# Tuning a minibinder against an H repeat-associated protein domain

A tryptophan sits on a loop between two tyrosines, bordering a helical surface rich in leucine and phenylalanine. This is the binding site on our target, the H repeat-associated protein N-terminal domain-containing protein from Cyanophyceae.

Target sequence: MNLVEQLQEVPDYRHIRGRRHELWLVLLLILLGAMTGYWGYRPLEDFTKIHRLGLIELLNLDETIKFPSYSTFRRVLKTVDFQPFTDLIF

Starting minibinder, 92 residues: HMTIEELKEVIRKDLKELEKEHPKIFKLVRRLFKLLFKFLLNGGDDEDEEDKKEFIRLAKELKKFNPDDIIDFIKKMAVIIGKAVIVILALN

Modelled complex:
């Protein structure tokens, strides 16, 4: 399964660049980390460090990528409205 | 090109199909997602020890299923989650 290739079929994917591309990655990491039991800003940072190679392979990322810090996770969790996600999934 | 509302309907359809394919796993994962939603809607501040214990209990119940079914479920759910992130971005 190539997640990035499947996402490229969705409308407006081509317009997610720059700052929004970074936000896309942070959101995906929050959801993947929380689904696997990493609850909290420091746990999410730990998740990206422990699973770095697997995440790079899964998401087809550059090997030199700098994953978000705990403060970035905190800022996104505090500012993004997740209500549309919770309404959609279940 | 698909609209955001069309993407939402695709996600809903995908979830219904996944539930039909793996109804017992889906039921447990729905309970795990309720804990995830609490974490997300509280801005990542959910440090409730009872929530952590419930997550561990539900994860143990999931391990009792056939691993091939769990892997199939996880792969399909990851695609759905990826689509849902695009919806979040569109609404921010």
């Amino acid at each position: 399964m190539n997640l990035v290739e499947q996402l490229q079929e969705v409308p407006d994917y081509r317009h997610i660049r720059g700052r929004r591309h970074e936000l896309w990655l942070v959101l995906l990491l929050i959801l993947l980390g929380a689904m696997t039991g990493y609850w909290g800003y420091r746990p999410l940072e730990d998740f990206t460090k422990i699973h770095r190679l697997g995440l790079i392979e899964l998401l087809n990322l550059d090997e030199t990528i700098k994953f978000p810090s705990y403060s970035t996770f905190r800022r996104v969790l505090k500012t993004v409205d997740f209500q549309p996600f919770t309404d959609l999934i279940f | 090109h698909m609209t955001i509302e069309e993407l939402k309907e695709v996600i809903r359809k995908d979830l219904k199909e996944l539930e039909k394919e793996h109804p017992k796993i889906f039921k447990l994962v729905r309970r795990l997602f309720k804990l995830l939603f609490k974490f997300l809607l509280n801005g990542g501040d959910d440090e409730d020890e009872e929530d952590k214990k419930e997550f561990i209990r539900l994860a143990k119940e999931l391990k009792k299923f056939n691993p091939d079914d769990i892997i199939d479920f996880i792969k399909k759910m990851a695609v759905i989650i990826g689509k849902a992130v695009i919806v979040i971005l569109a609404l921010n």

Every structure and binding outcome here comes from computation, and none from measurement.

The binder starts with helices 2 and 4 providing most of the interface, helix 1 resting on target L88 and I89, and helix 3 reaching that tryptophan, target W39. Mutations are always in the binder. Each variant is built on and compared with the baseline, the best design so far, and its mutations carry forward only if it becomes the new baseline.

## 1. G44F and K83L

Q: Binder loop residue G44 grazes target G40, Y41 and L77, while K83 in helix 4 rests on target V10. Would G44F with K83L hurt how this binder sticks?

A: Yes, the pair is predicted to hurt. F44 settles against target W39, G40, Y41, L44 and L77, but L83 leaves target V10, and binder contacts with target L88, I89 and F90 thin out. The loop may need glycine's flexibility, though either mutation could be responsible.

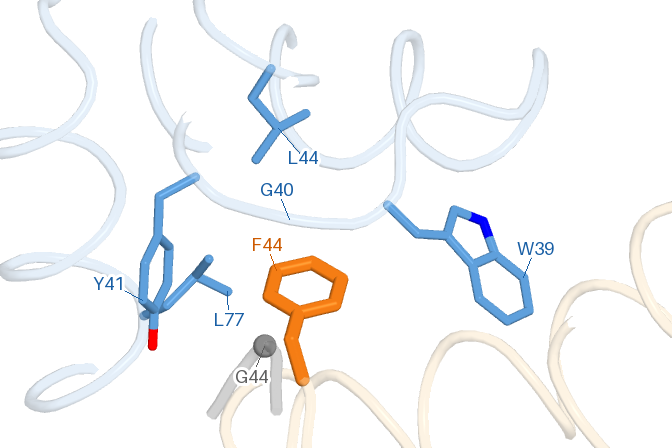
G44F beside target W39, Y41 and L77, with the old side chain gray, the new one orange and target residues blue. The close-ups each come from a single predicted structure, whose polar contacts are dashed; the description keeps to bonds found in a majority of the models.

## 2. M2F and K75W

Q: Near the binder's N terminus, M2 touches target P11, while K75 in helix 4 has no steady partner. How would M2F with K75W change the interaction?

A: It is expected to weaken. F2 keeps target P11 and W75 reaches target N2, L3 and L58, while contacts elsewhere with target W39 and I89 disappear. The added bulk may unsettle existing packing.

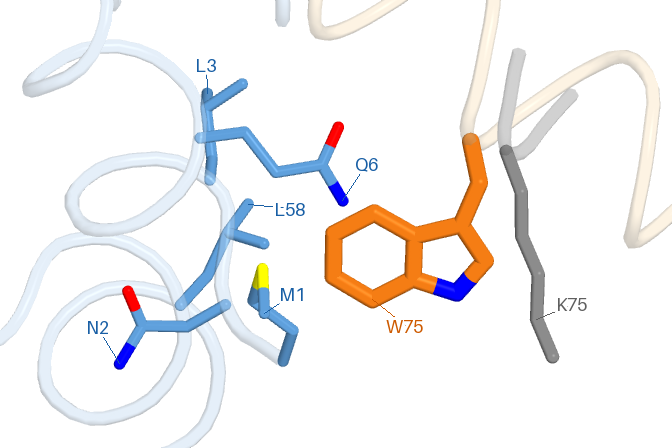
K75W with target N2, L3 and L58.

## 3. I11W, R12W and L41S

Q: Binder I11 and R12 in helix 1 lean on target L88, and L41 in helix 2 meets target F82 and T86. Does the I11W, R12W, L41S variant retain less predicted affinity than the baseline?

A: Yes, it is computed to retain far less. The binder can no longer be placed reliably, so its new contacts are unknown. Crowding by adjacent tryptophans and loss of leucine's nonpolar surface are both plausible causes.

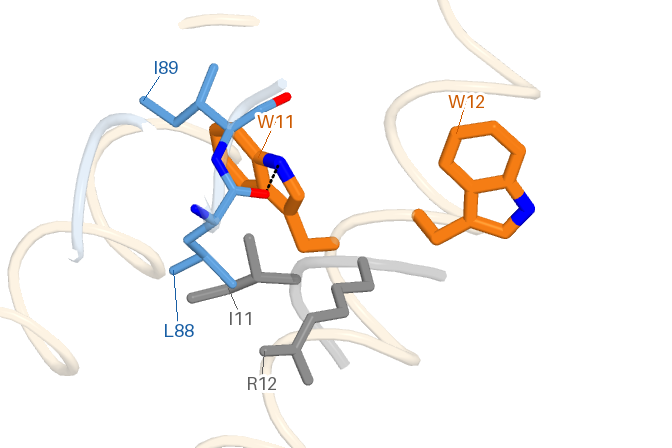
I11W and R12W with target L88 and I89.

## 4. I80R and I81A

Q: In binder helix 4, I80 brushes target I89, and I81 nestles among target L31, M35 and F85. Would swapping the baseline for the I80R, I81A variant improve our hit?

A: No, it is a large predicted setback, and no dependable arrangement of the complex emerges. Alanine probably leaves a hydrophobic patch uncovered, while arginine may bring charge into oily surroundings.

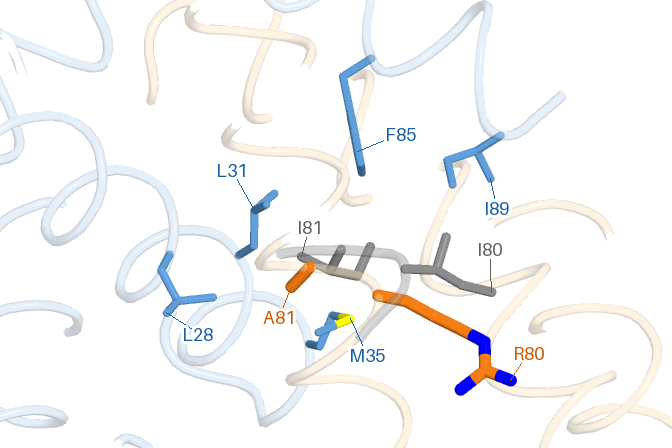
I80R and I81A with target L31, M35, F85 and I89.

## 5. A78L and A84F

Q: Also in binder helix 4, A78 skims target L3, and A84 lies against target F85 and I89. What happens to binding if we go with A78L and A84F?

A: Predicted binding gets weaker. L78 reaches target L3, L32 and L58, and F84 adds target L88. However, binder I81 loses target F85, and binder F26 and F33 lose target F90. Small side chains here may let the helix sit closer.

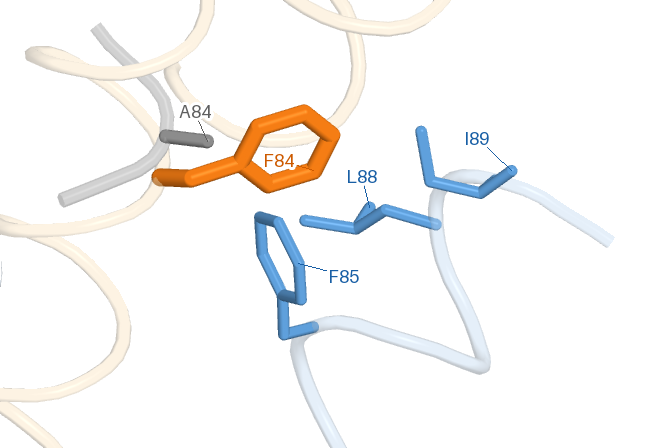
A84F with target F85, L88 and I89.

## 6. V29A and L91S

Q: Binder V29 in helix 2 makes no lasting target contact, and L91 at the end of helix 4 touches target P84. Does V29A with L91S hurt binding?

A: No, it is predicted to help, and this variant becomes the baseline. A29 just reaches target F90, S91 stays on target P84, and binder D51 loses target W39. These contacts do not explain the gain, and neither mutation can be credited alone.

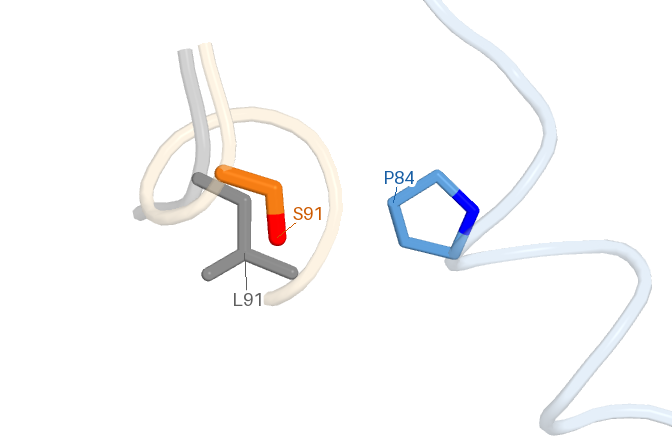
L91S with target P84.

## 7. L35V, K83Y and I88W

Q: Binder L35 in helix 2 touches target W39. In helix 4, K83 meets target L7 and V10, and I88 fits against target L27, F82 and F85. Would L35V, K83Y and I88W hurt how the binder sticks?

A: Yes, they are predicted to hurt badly. V35 and Y83 keep their partners, and W88 gains several, with a hydrogen bond to the target D81 backbone. Yet binder I11 and R12 lose target L88, and binder L40 loses target F85. The large indole ring may act as a wedge.

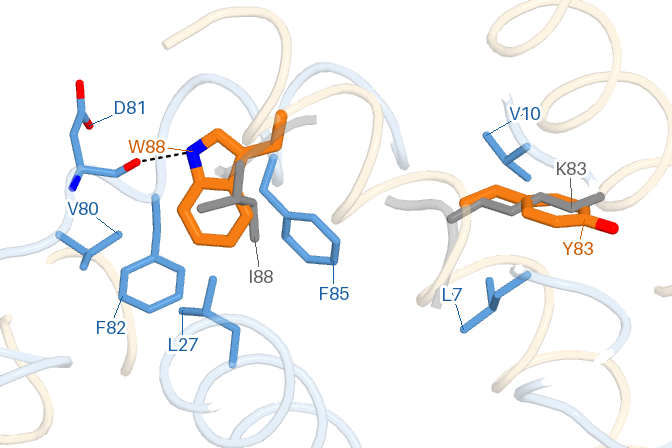
I88W and K83Y with target L7, V10, D81, F82 and F85.

## 8. G44H and V79W

Q: Binder G44 lightly touches target G40, Y41 and L77, while V79 in helix 4 sits on target L3 and Q6. How would G44H with V79W change the interaction?

A: It would weaken the modelled interaction greatly. H44 only grazes target W39 and Y41, and W79 finds no additional partner. Binder I11, F26 and F37 lose target L88, F90 and I89, respectively, although other contacts form. A stiffer loop or crowding beside helix 4 could be the cause.

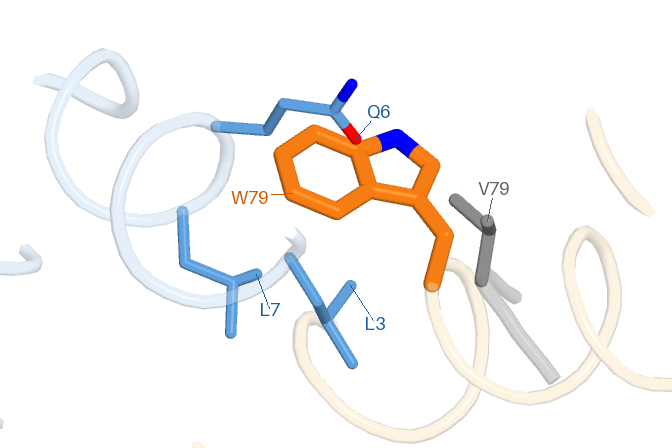
V79W with target L3, Q6 and L7.

## 9. E19K, F37I and N92S

Q: Binder E19 in helix 1 has no steady partner, F37 in helix 2 covers target F85, T86 and I89, and terminal N92 hydrogen-bonds to the target D81 backbone. Does the E19K, F37I, N92S variant retain less predicted affinity?

A: Yes, it is expected to retain less. K19 remains unengaged, S92 bonds to target R20 instead, and I37 touches target T86 and F90 but gives up F85 and I89. Isoleucine probably cannot span the aromatic ring's patch, though its effect is not isolated.

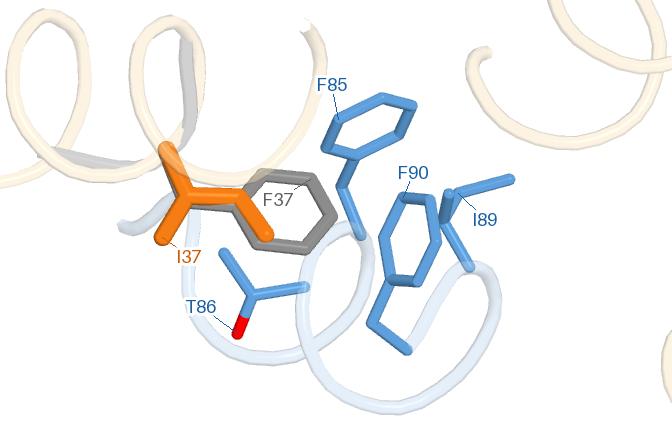
F37I with target F85, T86, I89 and F90.

## 10. K8Y and V79M

Q: Binder K8 in helix 1 lies along target L88, and V79 touches target L3 and Q6. Would swapping the baseline for the K8Y, V79M variant improve our hit?

A: No, the prediction is a major setback. Y8 keeps target L88 while binder R12 loses it, and M79 retains only target Q6. These modest changes do not account for so large a drop.

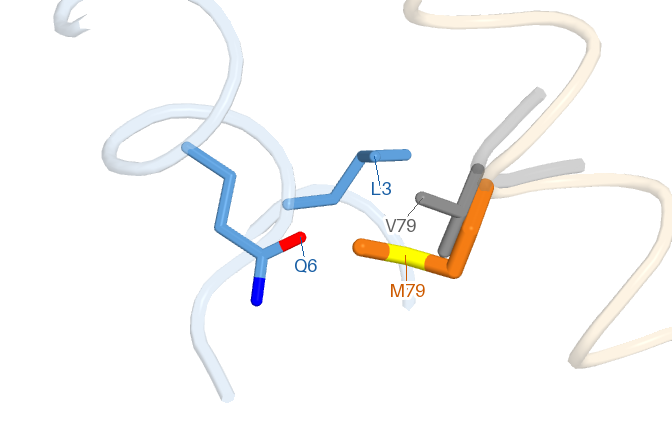
V79M with target L3 and Q6.

## 11. M2I, K34R and L36E

Q: Binder M2 touches target P11. In helix 2, K34 lacks a steady partner and L36 rests on target A34. What happens to binding if we go with M2I, K34R and L36E?

A: Predicted binding improves greatly, making this the new baseline. I2 has no steady contact, R34 lies against target F90 and hydrogen-bonds to its backbone, and E36 meets target W39 while bonding to the target G40 backbone.

The binder also shifts, bringing its A29, L32 and F33 onto target M35, A34 and I30, respectively. Arginine can donate hydrogen bonds to backbone oxygens and glutamate can accept them from backbone NH groups, so the pair may anchor helix 2 in its new position. Credit belongs to the three mutations together.

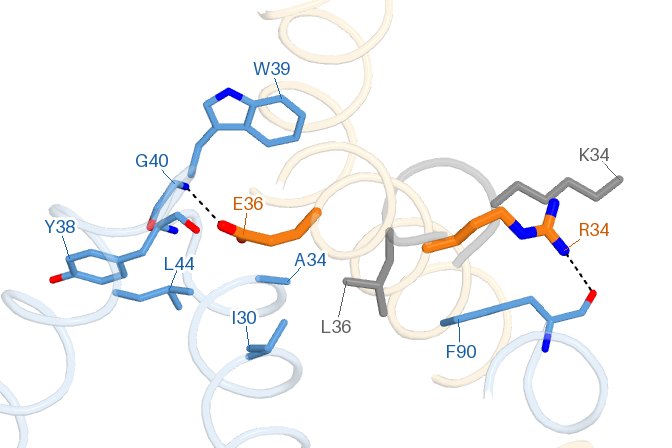
L36E and K34R with target A34, W39, G40 and F90.

## 12. F33Y and E36Q

Q: Binder F33 in helix 2 sits among target I30, L31, F85, I89 and F90, while E36 engages target W39 and G40. Does F33Y with E36Q hurt binding?

A: No, predicted binding is essentially unchanged, and the baseline stays. Y33 keeps those neighbors and adds a hydrogen bond to the target L27 backbone. Q36 bonds to the backbone of target Y38 and G40. The extra bonds may merely repay the cost of removing polar groups from water.

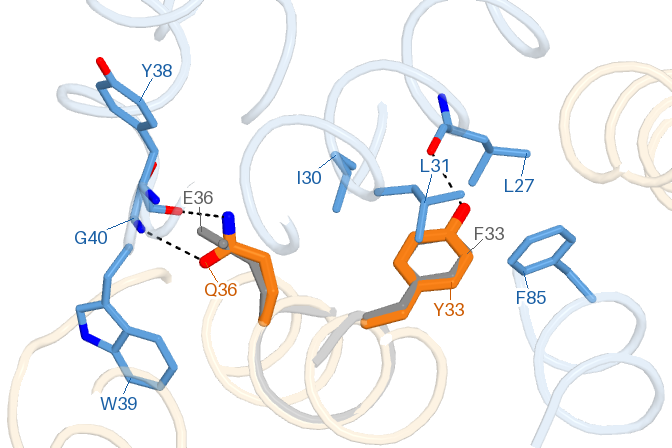
F33Y and E36Q with target L27, I30, Y38 and G40.

## 13. F33M, E36Q and V79K

Q: Binder F33 fills that hydrophobic cluster, E36 bonds to target G40, and V79 now only brushes target L3 and Q6. Would F33M, E36Q and V79K hurt how the binder sticks?

A: No, the prediction shows no real effect. M33 keeps the ring's partners except target I89, Q36 again bonds to the target loop's backbone, and K79 makes no lasting contact. Flexible, nonpolar methionine seems an adequate filler, and position 79 appears peripheral since the shift.

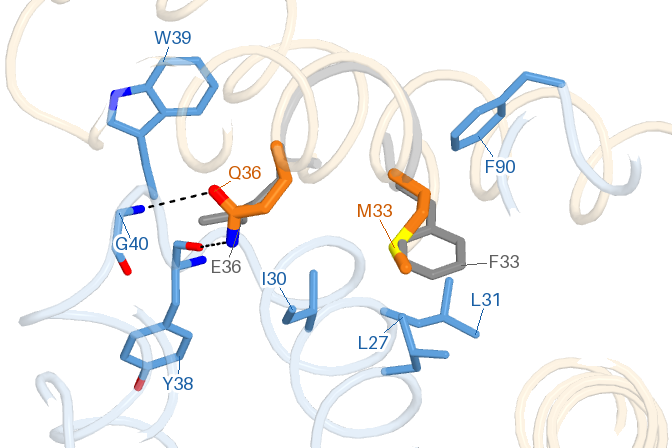
F33M and E36Q with target I30, L31, Y38, G40 and F90.

## 14. R34K and F39Y

Q: In binder helix 2, R34 bonds to the target F90 backbone, and F39 lies on target W39 and G40. How would R34K with F39Y change the interaction?

A: It likely wouldn't change the modelled strength. K34 still touches target F90 without the hydrogen bond, Y39 keeps its partners, and binder D45 gains a salt bridge to target R74. The arginine's bond therefore seems dispensable, or its loss is offset.

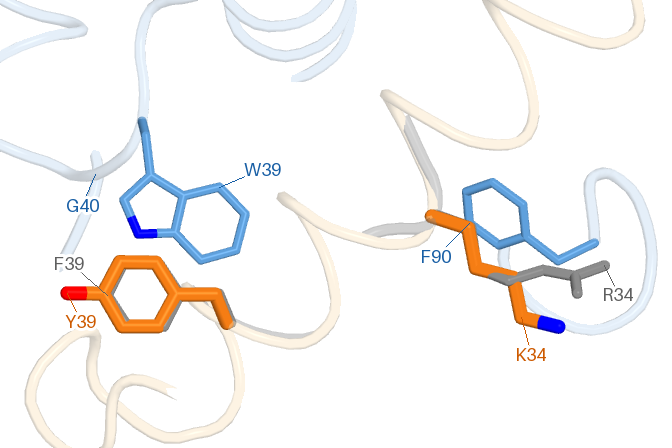
F39Y and R34K with target W39, G40 and F90.

## 15. K8M and I74L

Q: Binder K8 touches target L88, and I74 in helix 4 meets target L32, M35 and L58. Does the K8M, I74L variant retain less predicted affinity than the baseline?

A: No, it is computed to retain about the same. M8 stays on target L88, and L74 keeps target L32 and M35 but loses L58. Both replacements probably offer much the same nonpolar surface as before.

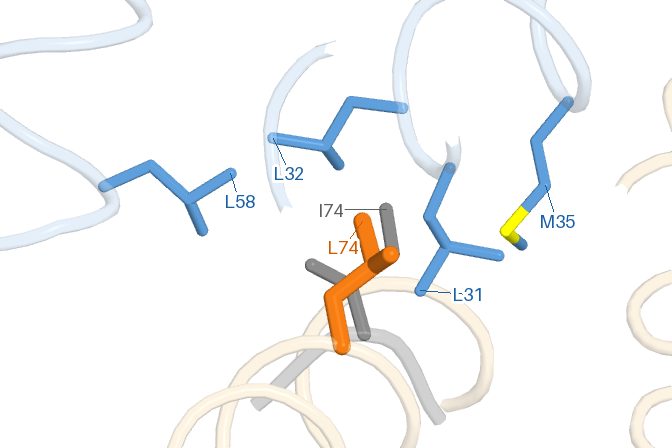
I74L with target L32, M35 and L58.

## 16. R30I and E36G

Q: In binder helix 2, R30 hydrogen-bonds to the backbone of target I89 and F90, and E36 to that of target G40. Would swapping the baseline for the R30I, E36G variant improve our hit?

A: No, it is a predicted setback. Those bonds vanish, leaving I30 against target F90 and G36 scarcely reaching target W39. The binder moves again, and its A29, L32 and F33 lose target M35, A34 and I30. Lost polar anchors may explain this, and glycine may also loosen the helix.

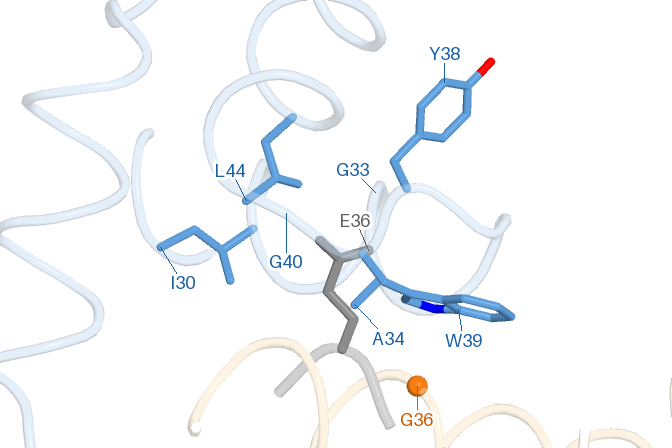
E36G with target A34, Y38, W39 and G40.

## The resulting design

The best design overall is variant 11, which carries M2I, V29A, K34R, L36E and L91S. It is predicted to bind far better than the starting design, with a confidently modelled interface.

Final sequence: HITIEELKEVIRKDLKELEKEHPKIFKLARRLFRLEFKFLLNGGDDEDEEDKKEFIRLAKELKKFNPDDIIDFIKKMAVIIGKAVIVILASN

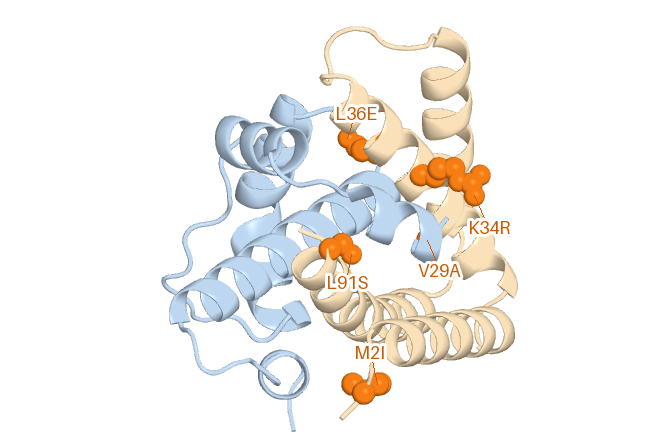
The whole final complex, with the target pale blue, the binder pale orange and side chains that differ from the start as orange spheres.

## What this target wants

The predictions favor a closely fitted hydrophobic center. Binder F33 and F37 cover target I30, F85 and F90, with methionine tolerated at 33 and phenylalanine the safer choice at 37. Aliphatic binder residues L40, I74, I81, V85 and I88 extend this surface, and helix 1 covers target L88 and I89. Binder aromatics F39 and F55 meet target W39, with tyrosine tolerated at binder position 39.

At the edges, the predictions favor side chains that hydrogen-bond to target backbone: glutamate or glutamine at binder 36 for target G40, and arginine at binder 30 for target I89 and F90. Arginine or lysine serves at binder 34, and small residues suit 29 and 91.

They disfavor variants that remove the anchors at binder 30 and 36 together, shrink binder F37 or I81, replace loop G44 with a ring, or load helices 1 and 4 with large aromatics. These lessons come from combined mutations, so each is tentative, but added bulk repeatedly gains local contacts while the design as a whole fares worse.